# HMA domain-containing protein (Kiritimatiellota): nanobody substitutions

Target, HMA domain-containing protein (the sequence may be one domain of it): MKKQLLYSIFLVAALLSAACHRNDIRTETFQIEQLRSDEGVQLIAKALKTLPGIQEIRPNLETHTLTVVFNGRMLYLKNIEYTIVHAGFSLPYWPAPDEAKASLPEELQ

Starting nanobody, numbered sequentially along the chain: QVQLVESGGGLVQAEGSLRLSCLVSGDSDNFIIMGWYRQAPGKQREFVARILRDDNIKYADSVRGRFTISKDNSKKTLYLQMGSLQPEDTAVYYCRLFVLRDYWGQGTQVTVSS

Backbone model:
């Protein structure tokens, strides 16, 4: 009885995962307090352009968030985070290095 | 791979209205910024209006309240509804698409006579 229920729960979870695409497409949203202007959007998008597998970038200047859709077979989450941080944009759990932050326009620092 | 074709320009009298269209062909579903810029003779290209993928809209102060930007994703078309046109709005109007690369259309002339 418990095994059948656990198997059914696992099967449903697997089906939901398969609905996301077989080529491992992932969606992650980053809180970026410095993302406050069109210039910031362009700068962070240009930094992410250097990465393979980025499919979509959705900035939201009202919530200061960036949603990135990417191919997990080509790109690890940590690579995206590293690129954001070294472009000068701090994450809540990973502050940007001072040199990278200093390279941004004053309003984005 | 992406082409932008502006249309809807022309000659109109002051206080008149025009609607510009920008047809986007090619692989543009992942745009980040869509917008309109203009360049009057002898002047630098200037910002008019833009819409972000999250539908956040920004206008230049000179056009706020007179112009309206909108998009129709199903038709892959960006619009600029221009009302209360004045001679100083005379310019070539350009559509812009920013994806991971920057794309510009060829421009459409808008002339406003007094």
């Amino acid at each position: 009885m418990k095994k059948q229920l656990l198997y059914s729960i696992f099967l449903v979870a697997a089906l939901l995962s398969a609905a996301c695409h077989r080529n491992d497409i992932r969606t992650e949203t980053f809180q970026i307090e410095q993302l406050r202007s069109d210039e910031g959007v362009q700068l962070i998008a240009k930094a992410l352009k250097t990465l393979p597998g980025i499919q979509e970038i959705r900035p939201n200047l009202e919530t200061h968030t960036l949603t990135v859709v990417f191919n997990g077979r080509m790109l690890y989450l940590k690579n995206i985070e590293y690129t954001i941080v070294h472009a000068g944009f701090s994450l809540p759990y990973w502050p940007a290095p001072d040199e990278a932050k200093a390279s941004l326009p004053e309003e984005l620092q | 791979q992406v082409q932008l074709v502006e249309s809807g320009g022309g000659l109109v009298q002051a206080e008149g209205s025009l609607r510009l269209s920008c047809l986007v062909s090619g692989d543009s579903d992942n745009f980040i910024i869509m917008g309109w810029y203009r360049q009057a003779p002898g002047k630098q290209r200037e910002f008019v209006a833009r819409i972000l993928r999250d539908d956040n809209i920004k206008y230049a102060d000179s056009v706020r309240g007179r112009f309206t930007i909108s998009k129709d994703n199903s038709k892959k078309t960006l619009y600029l509804q221009m009302g209360s046109l004045q001679p100083e709005d005379t310019a070539v109007y350009y559509c812009r698409l920013f994806v991971l690369r920057d794309y510009w259309g060829q421009g459409t002339q808008v002339t406003v006579s007094s």

No binding was measured for anything on this page: the structures and the outcomes alike are computed predictions.

## R to V at position 50, R to S at position 96, L to D at position 100

The first candidate changed one CDR2 residue, R50, and two CDR3 residues, R96 and L100. The set was predicted to be unfavorable, so the starting design remained the reference. There, R50 packed against the target's D38 and formed a salt bridge with it, R96 hydrogen-bonded to Q42, and L100 lay against K49. The model found no reliable placement for the candidate. A likely reason is that V cannot pair with the charge on D38, though the three substitutions were not separated.

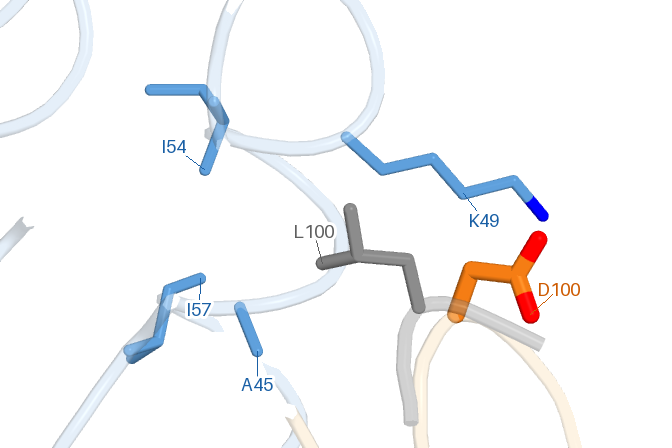
L to D at position 100, near target residues A45, K49, I54 and I57; the old side chain is gray, the new one orange and the target's residues blue. Dashes in these pictures mark polar contacts in a single prediction; only those that persist from model to model count as bonds in the text.

## R to N at position 50

This candidate changed R50 alone. The substitution was computed to be unfavorable, and the reference was kept. R50 had both packed on and paired with the target's D38, which sits in a helix. With N, the model no longer settled on a trustworthy pose. N is polar but uncharged and shorter, so the loss of the salt bridge probably accounts for at least part of the drop.

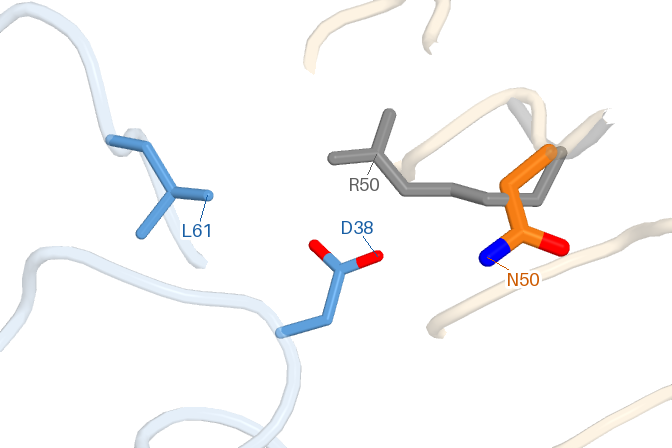
R to N at position 50, laid onto the reference pose, with target residues D38 and L61.

## I to M at position 32, R to V at position 53, D to H at position 54, N to R at position 56

One CDR1 residue and three CDR2 residues changed together here. The combination was predicted to be damaging, and the reference did not change. I32 had packed on the target's I57 and P59. R53 had formed a salt bridge with E56 while lying close to the like-charged R58. D54 and N56 had made only marginal contacts, the first around P59 to L61 and the second at E62. No dependable pose came back. V at position 53 cannot pair with E56, which may have contributed, but the blame cannot be divided among the four.

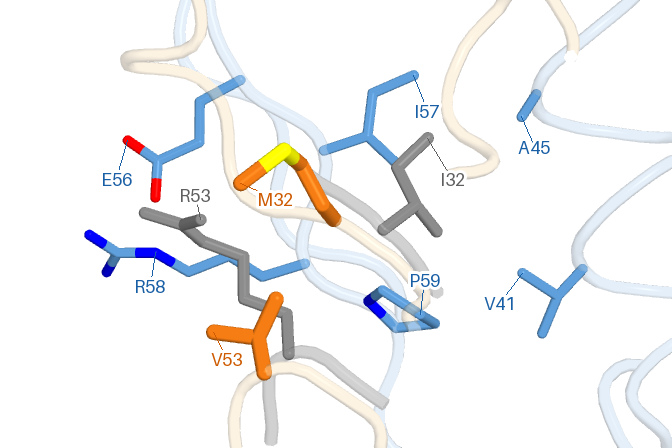
I to M at position 32 and R to V at position 53, laid onto the reference pose, with target residues V41, A45, E56, I57, R58 and P59.

## I to V at position 33, R to T at position 50, R to S at position 53, F to W at position 98

This candidate spanned all three CDRs. It was computed to be unfavorable, leaving the reference in place. I33 had packed on the target's Q42, and F98 on Q42, A45 and K46, all on one helix. R50 and R53 had supplied the salt bridges to D38 and E56. The candidate's binding mode was left unresolved. T and S are both uncharged, so the two salt bridges could not form, which is a plausible cause. What V and W did by themselves remains unknown.

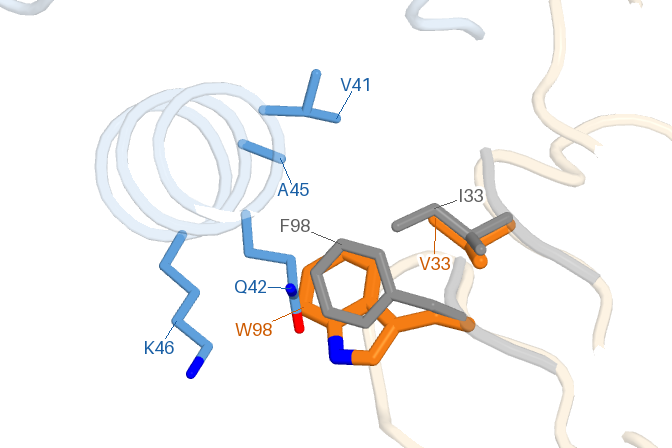
I to V at position 33 and F to W at position 98, laid onto the reference pose, with target residues V41, Q42, A45 and K46.

## N to E at position 30, I to K at position 32, F to G at position 98

Two CDR1 residues and one CDR3 residue were replaced. Together they were predicted to be damaging, and the reference stayed as it was. The N30 side chain had hydrogen-bonded to the backbone of the target's Q55, I32 had covered I57 and P59, and F98 had lain on the helix at Q42, A45 and K46. The model lost its grip on the pose. K puts a charge where an oily side chain had met I57 and P59, and G has no side chain to replace F. Those losses probably mattered, in unknown proportions.

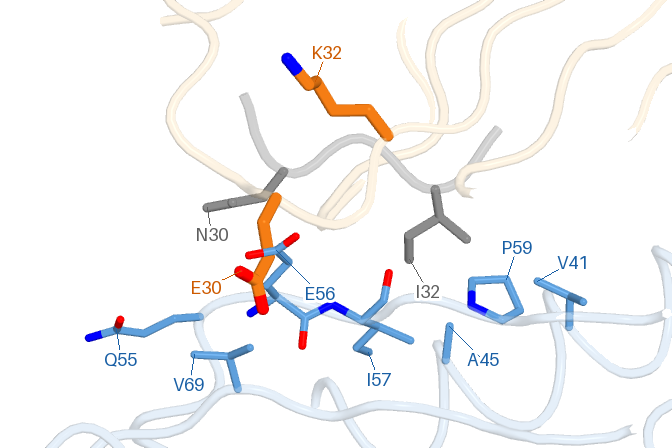
N to E at position 30 and I to K at position 32, laid onto the reference pose, with target residues V41, A45, Q55, E56, I57, P59 and V69.

## I to M at position 33, R to T at position 53, D to N at position 54, F to L at position 98

Four substitutions were made across the three CDRs. The set was computed to be favorable, and all four were carried into a new reference. M33 now packed on the target's D38 and V41, where I33 had touched Q42. T53 kept contact with R58 but gave up the salt bridge with E56. N54 still made only marginal contacts, and L98 held on to Q42 alone. L100, itself unchanged, gained contacts with I54 and I57. The added oily contact may explain the gain, but no single substitution can be credited.

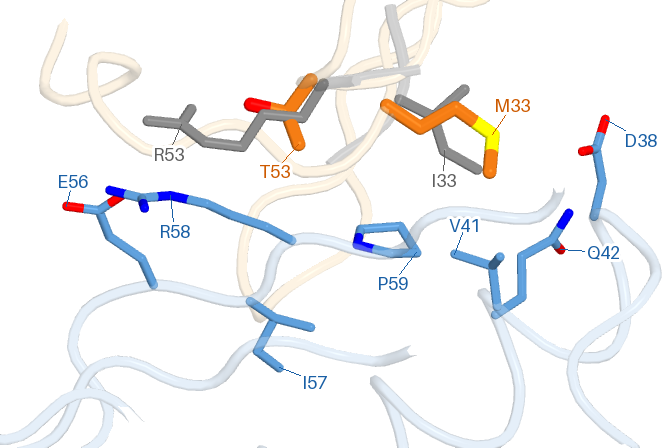
I to M at position 33 and R to T at position 53, with target residues D38, V41, Q42, E56, I57, R58 and P59.

## N to F at position 30, M to L at position 33, N to T at position 56, L to Q at position 100

This candidate altered two CDR1 residues, one in CDR2 and one in CDR3. It was predicted to be unfavorable, and the reference was retained. F30 packed on the target's Q55 and E56, but the hydrogen bond from N30 to the Q55 backbone was gone. L33 kept only a faint contact with D38, T56 lost the hydrogen bond N56 had made to E62, and Q100 touched I54 but no longer K49 or I57. Swapping an oily side chain for a polar one at position 100 probably weakened that patch, though the other changes may have weighed as much.

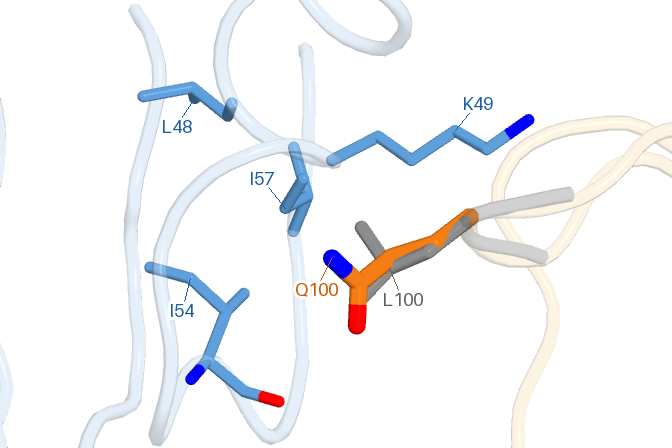
L to Q at position 100, with target residues L48, K49, I54 and I57.

## I to L at position 32, L to F at position 52, T to S at position 53, L to F at position 100

All four substitutions were conservative in polarity. Even so, the set was computed to be strongly unfavorable, and the reference held. I32 had packed on the target's I57 and P59, L52 on L61, T53 on R58, and L100 on K49, I54 and I57. The model offered no credible pose for the candidate. Every residue kept its general character, so shape is the likelier problem: F is bulkier than L and may not fit at position 52, position 100 or both.

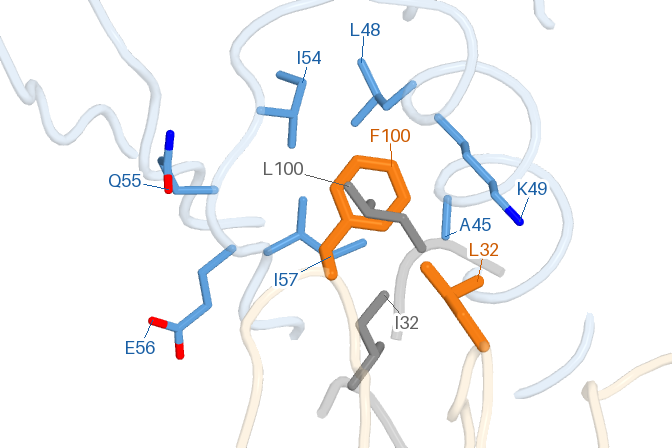
I to L at position 32 and L to F at position 100, with target residues A45, L48, K49, I54, Q55, E56 and I57.

## N to D at position 56

Only CDR2 residue N56 changed. The substitution was predicted to be tolerated, with essentially no change in standing, and it was not carried forward. N56 had hydrogen-bonded to the target's E62. D56 lost that bond and made just a marginal contact with L61. D and E62 are both negative, so some penalty might have been expected, and the contacts do not show what offset it.

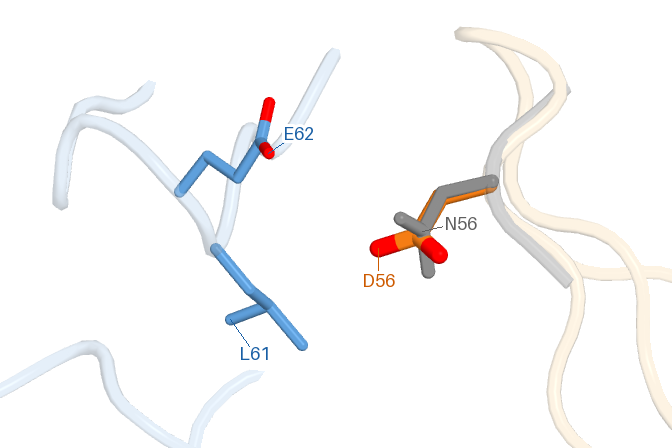
N to D at position 56, with target residues L61 and E62.

## N to R at position 30, D to G at position 55, N to D at position 56

This candidate joined a CDR1 change to two neighboring CDR2 changes. The set was predicted to be advantageous, and all three became part of the reference. R30 hydrogen-bonded to the target's Q55, and packed on and formed a salt bridge with E56. Position 55 had no steady target contact before or after. D56 lay close to the like-charged E62. The new pairing of opposite charges at E56 is the most plausible source of the gain, but R30 was not tried alone, and G55 may have helped in ways the contacts do not show.

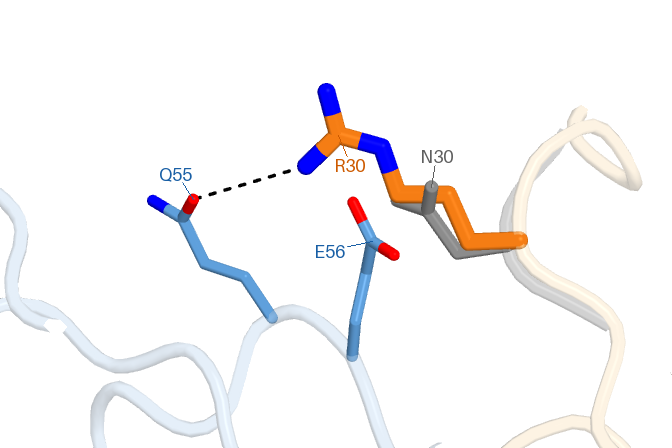
N to R at position 30, with target residues Q55 and E56.

## L to R at position 52

A single CDR2 residue, L52, was replaced. The substitution was computed to be severely damaging, and the reference was unchanged. L52 had packed on the target's L61, an oily contact in a loop. With R, the model could not place the nanobody convincingly. A charged side chain is a poor partner for L61, which probably explains much of the loss.

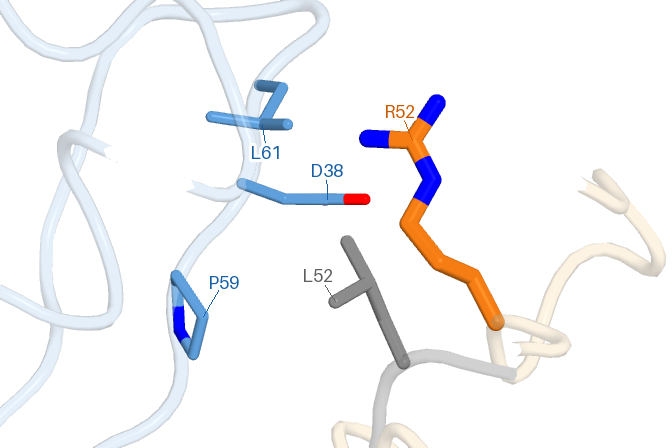
L to R at position 52, with target residues D38, P59 and L61.

## R to K at position 50

R50 was changed again, this time to the other common positively charged residue. The substitution was predicted to be highly unfavorable, so R50 stayed in the reference. R50 had packed on the target's D38 and formed a salt bridge with it. K could in principle pair with D38 too, yet no reliable pose emerged. Positive charge alone was evidently not enough in the model. The larger, flatter end of R may matter, but the contacts do not settle it.

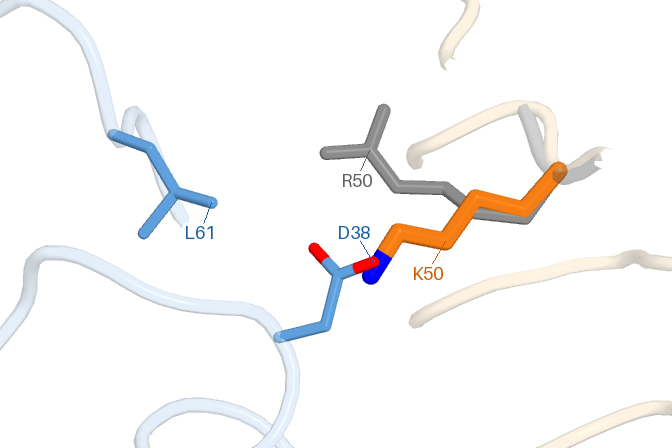
R to K at position 50, laid onto the reference pose, with target residues D38 and L61.

## V to L at position 99

This candidate changed V99 in CDR3 and nothing else. The substitution was computed to be favorable, and L99 joined the reference. Neither V99 nor L99 had a steady contact with the target. The recorded difference was next door, where L100 gained packing on K49. L99 may therefore act indirectly, by shifting how the loop presents L100, though this is only an inference.

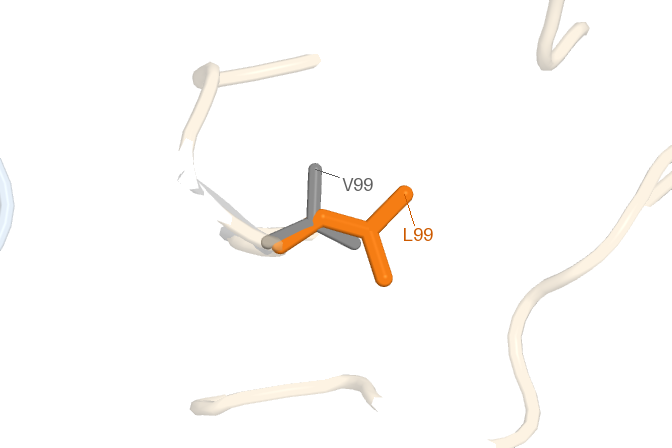
V to L at position 99, where no target residue is close enough to be drawn.

## R to F at position 50, N to S at position 54, L to F at position 100

Two CDR2 residues and one CDR3 residue changed. The set was predicted to be severely damaging, and the reference remained. R50 had held the target's D38, N54 had brushed P59 and N60, and L100 had packed on K49, I54 and I57. No usable pose was obtained. F at position 50 has no charge to offer D38, a likely cause, while the part played by F at position 100 cannot be separated.

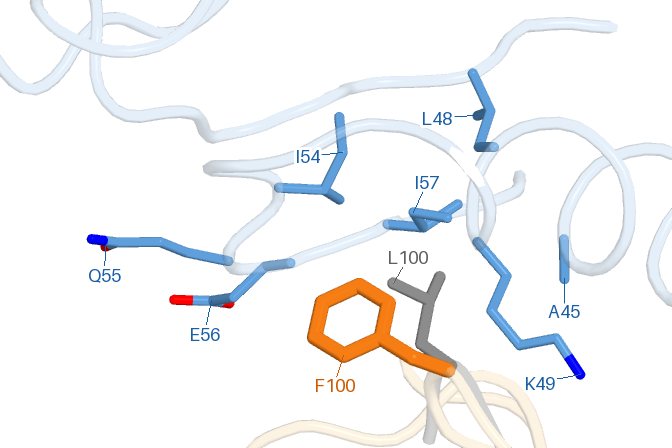
L to F at position 100, laid onto the reference pose, with target residues A45, L48, K49, I54, Q55, E56 and I57.

## R to H at position 30, D to K at position 56, K to Y at position 58

One CDR1 residue and two CDR2 residues were replaced. The combination was computed to be strongly unfavorable, and none of it was kept. R30 had packed on the target's E56, D56 had sat near the like-charged E62, and K58 had come only marginally close to D38. The candidate had no well-defined pose. K at position 56 should have suited E62 better on charge alone, so the contacts leave the size of the loss largely unexplained.

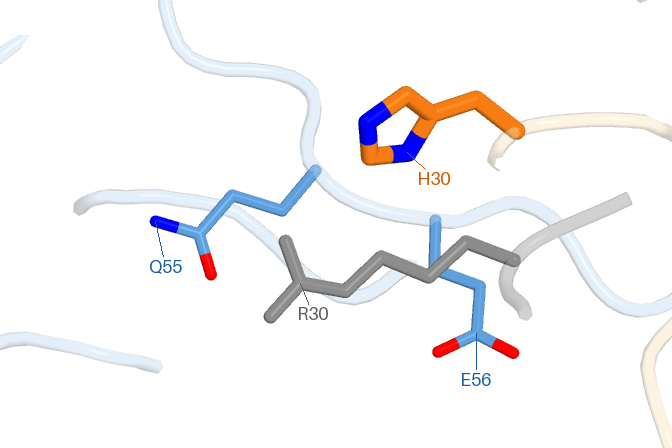
R to H at position 30, with target residues Q55 and E56.

## R to S at position 50, L to G at position 98, R to K at position 101

This candidate changed one CDR2 and two CDR3 residues. It was predicted to be severely damaging, and the reference stood. R50 had paired with the target's D38, L98 had packed on Q42, and R101 had only grazed K49. The model again failed to commit to a pose. S is small and uncharged, so losing the D38 salt bridge is a probable contributor, alongside the side chain removed at position 98.

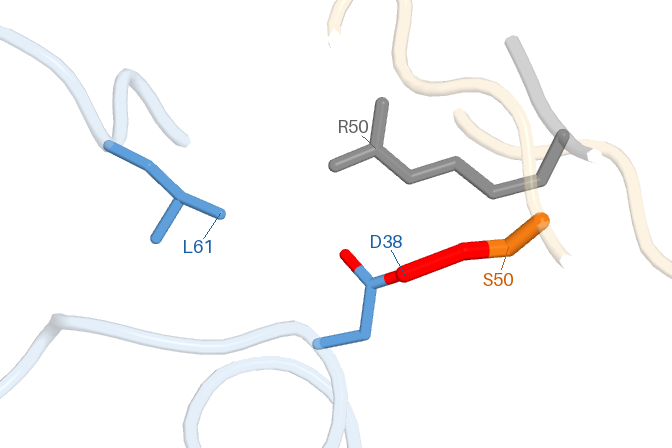
R to S at position 50, with target residues D38 and L61.

## I to E at position 32, R to H at position 50, R to T at position 96

Each CDR received one substitution. The set was computed to be highly unfavorable, and the reference was not replaced. I32 had packed on the target's I57 and P59, R50 had packed on and paired with D38, and R96 had both hydrogen-bonded to and packed on Q42. The resulting pose could not be trusted. E places a negative charge against an oily patch, a likely fault, but three established contacts were disturbed at once.

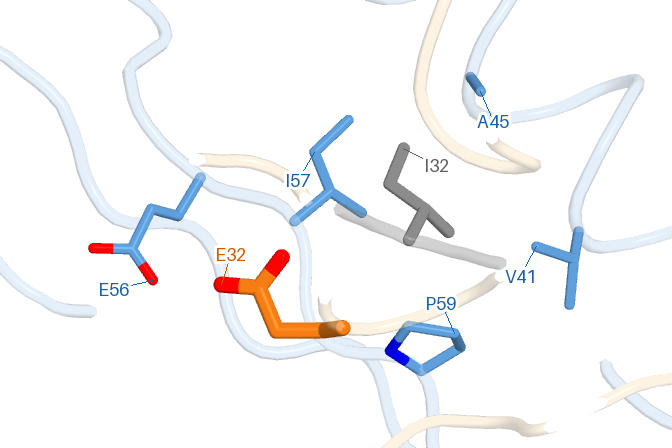
I to E at position 32, laid onto the reference pose, with target residues V41, A45, E56, I57 and P59.

## Final design

The best design overall was the reference as it stood after V to L at position 99. It differs from the start by R30, M33, T53, N54, G55, D56, L98 and L99, and it is predicted to be far better than the start, with moderate confidence in its modelled interface.

Final nanobody: QVQLVESGGGLVQAEGSLRLSCLVSGDSDRFIMMGWYRQAPGKQREFVARILTNGDIKYADSVRGRFTISKDNSKKTLYLQMGSLQPEDTAVYYCRLLLLRDYWGQGTQVTVSS

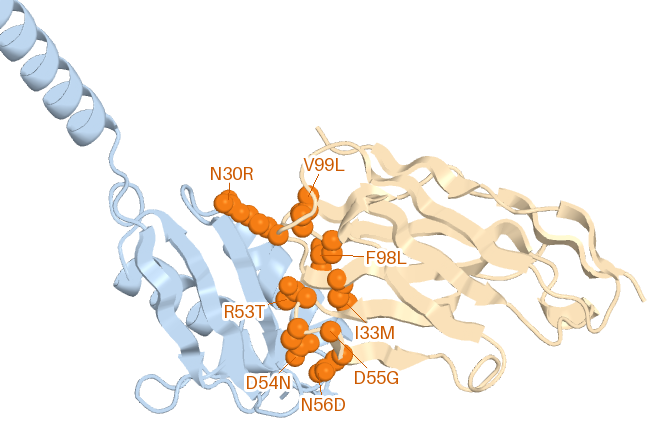
The whole final complex, with the target in pale blue, the binder in pale orange and the side chains that differ from the start as orange spheres.

## What this target wants from a binder

The predictions favor R at position 50 most consistently. It faces the target's D38, and every replacement tried lost ground, including N and K on their own. A positive charge seems necessary there but not sufficient.

They also favor oily side chains of the right size around the target's strand and nearby loops. L at position 52 suits L61, and R there was strongly disfavored. I at position 32 suits I57 and P59, and L at position 100 suits K49, I54 and I57. Replacements at 32 and 100 always did worse, but only in combinations, so the need for exactly these residues is less certain.

Along the target's helix, M at position 33 and L at position 98 came in with a favorable set, and R at position 96 is worth keeping for Q42. At position 30, R is a reasonable choice beside E56, though its benefit was never isolated. T at position 53 was acceptable without a salt bridge. Position 56 accepted D, so its contact with E62 appears dispensable. L at position 99 helped without touching the target, a reminder that residues behind the interface can count.

What the predictions advise against is removing the charge at position 50, putting charge at position 52 and, more tentatively, putting charge at position 32 or polar or bulkier side chains at position 100.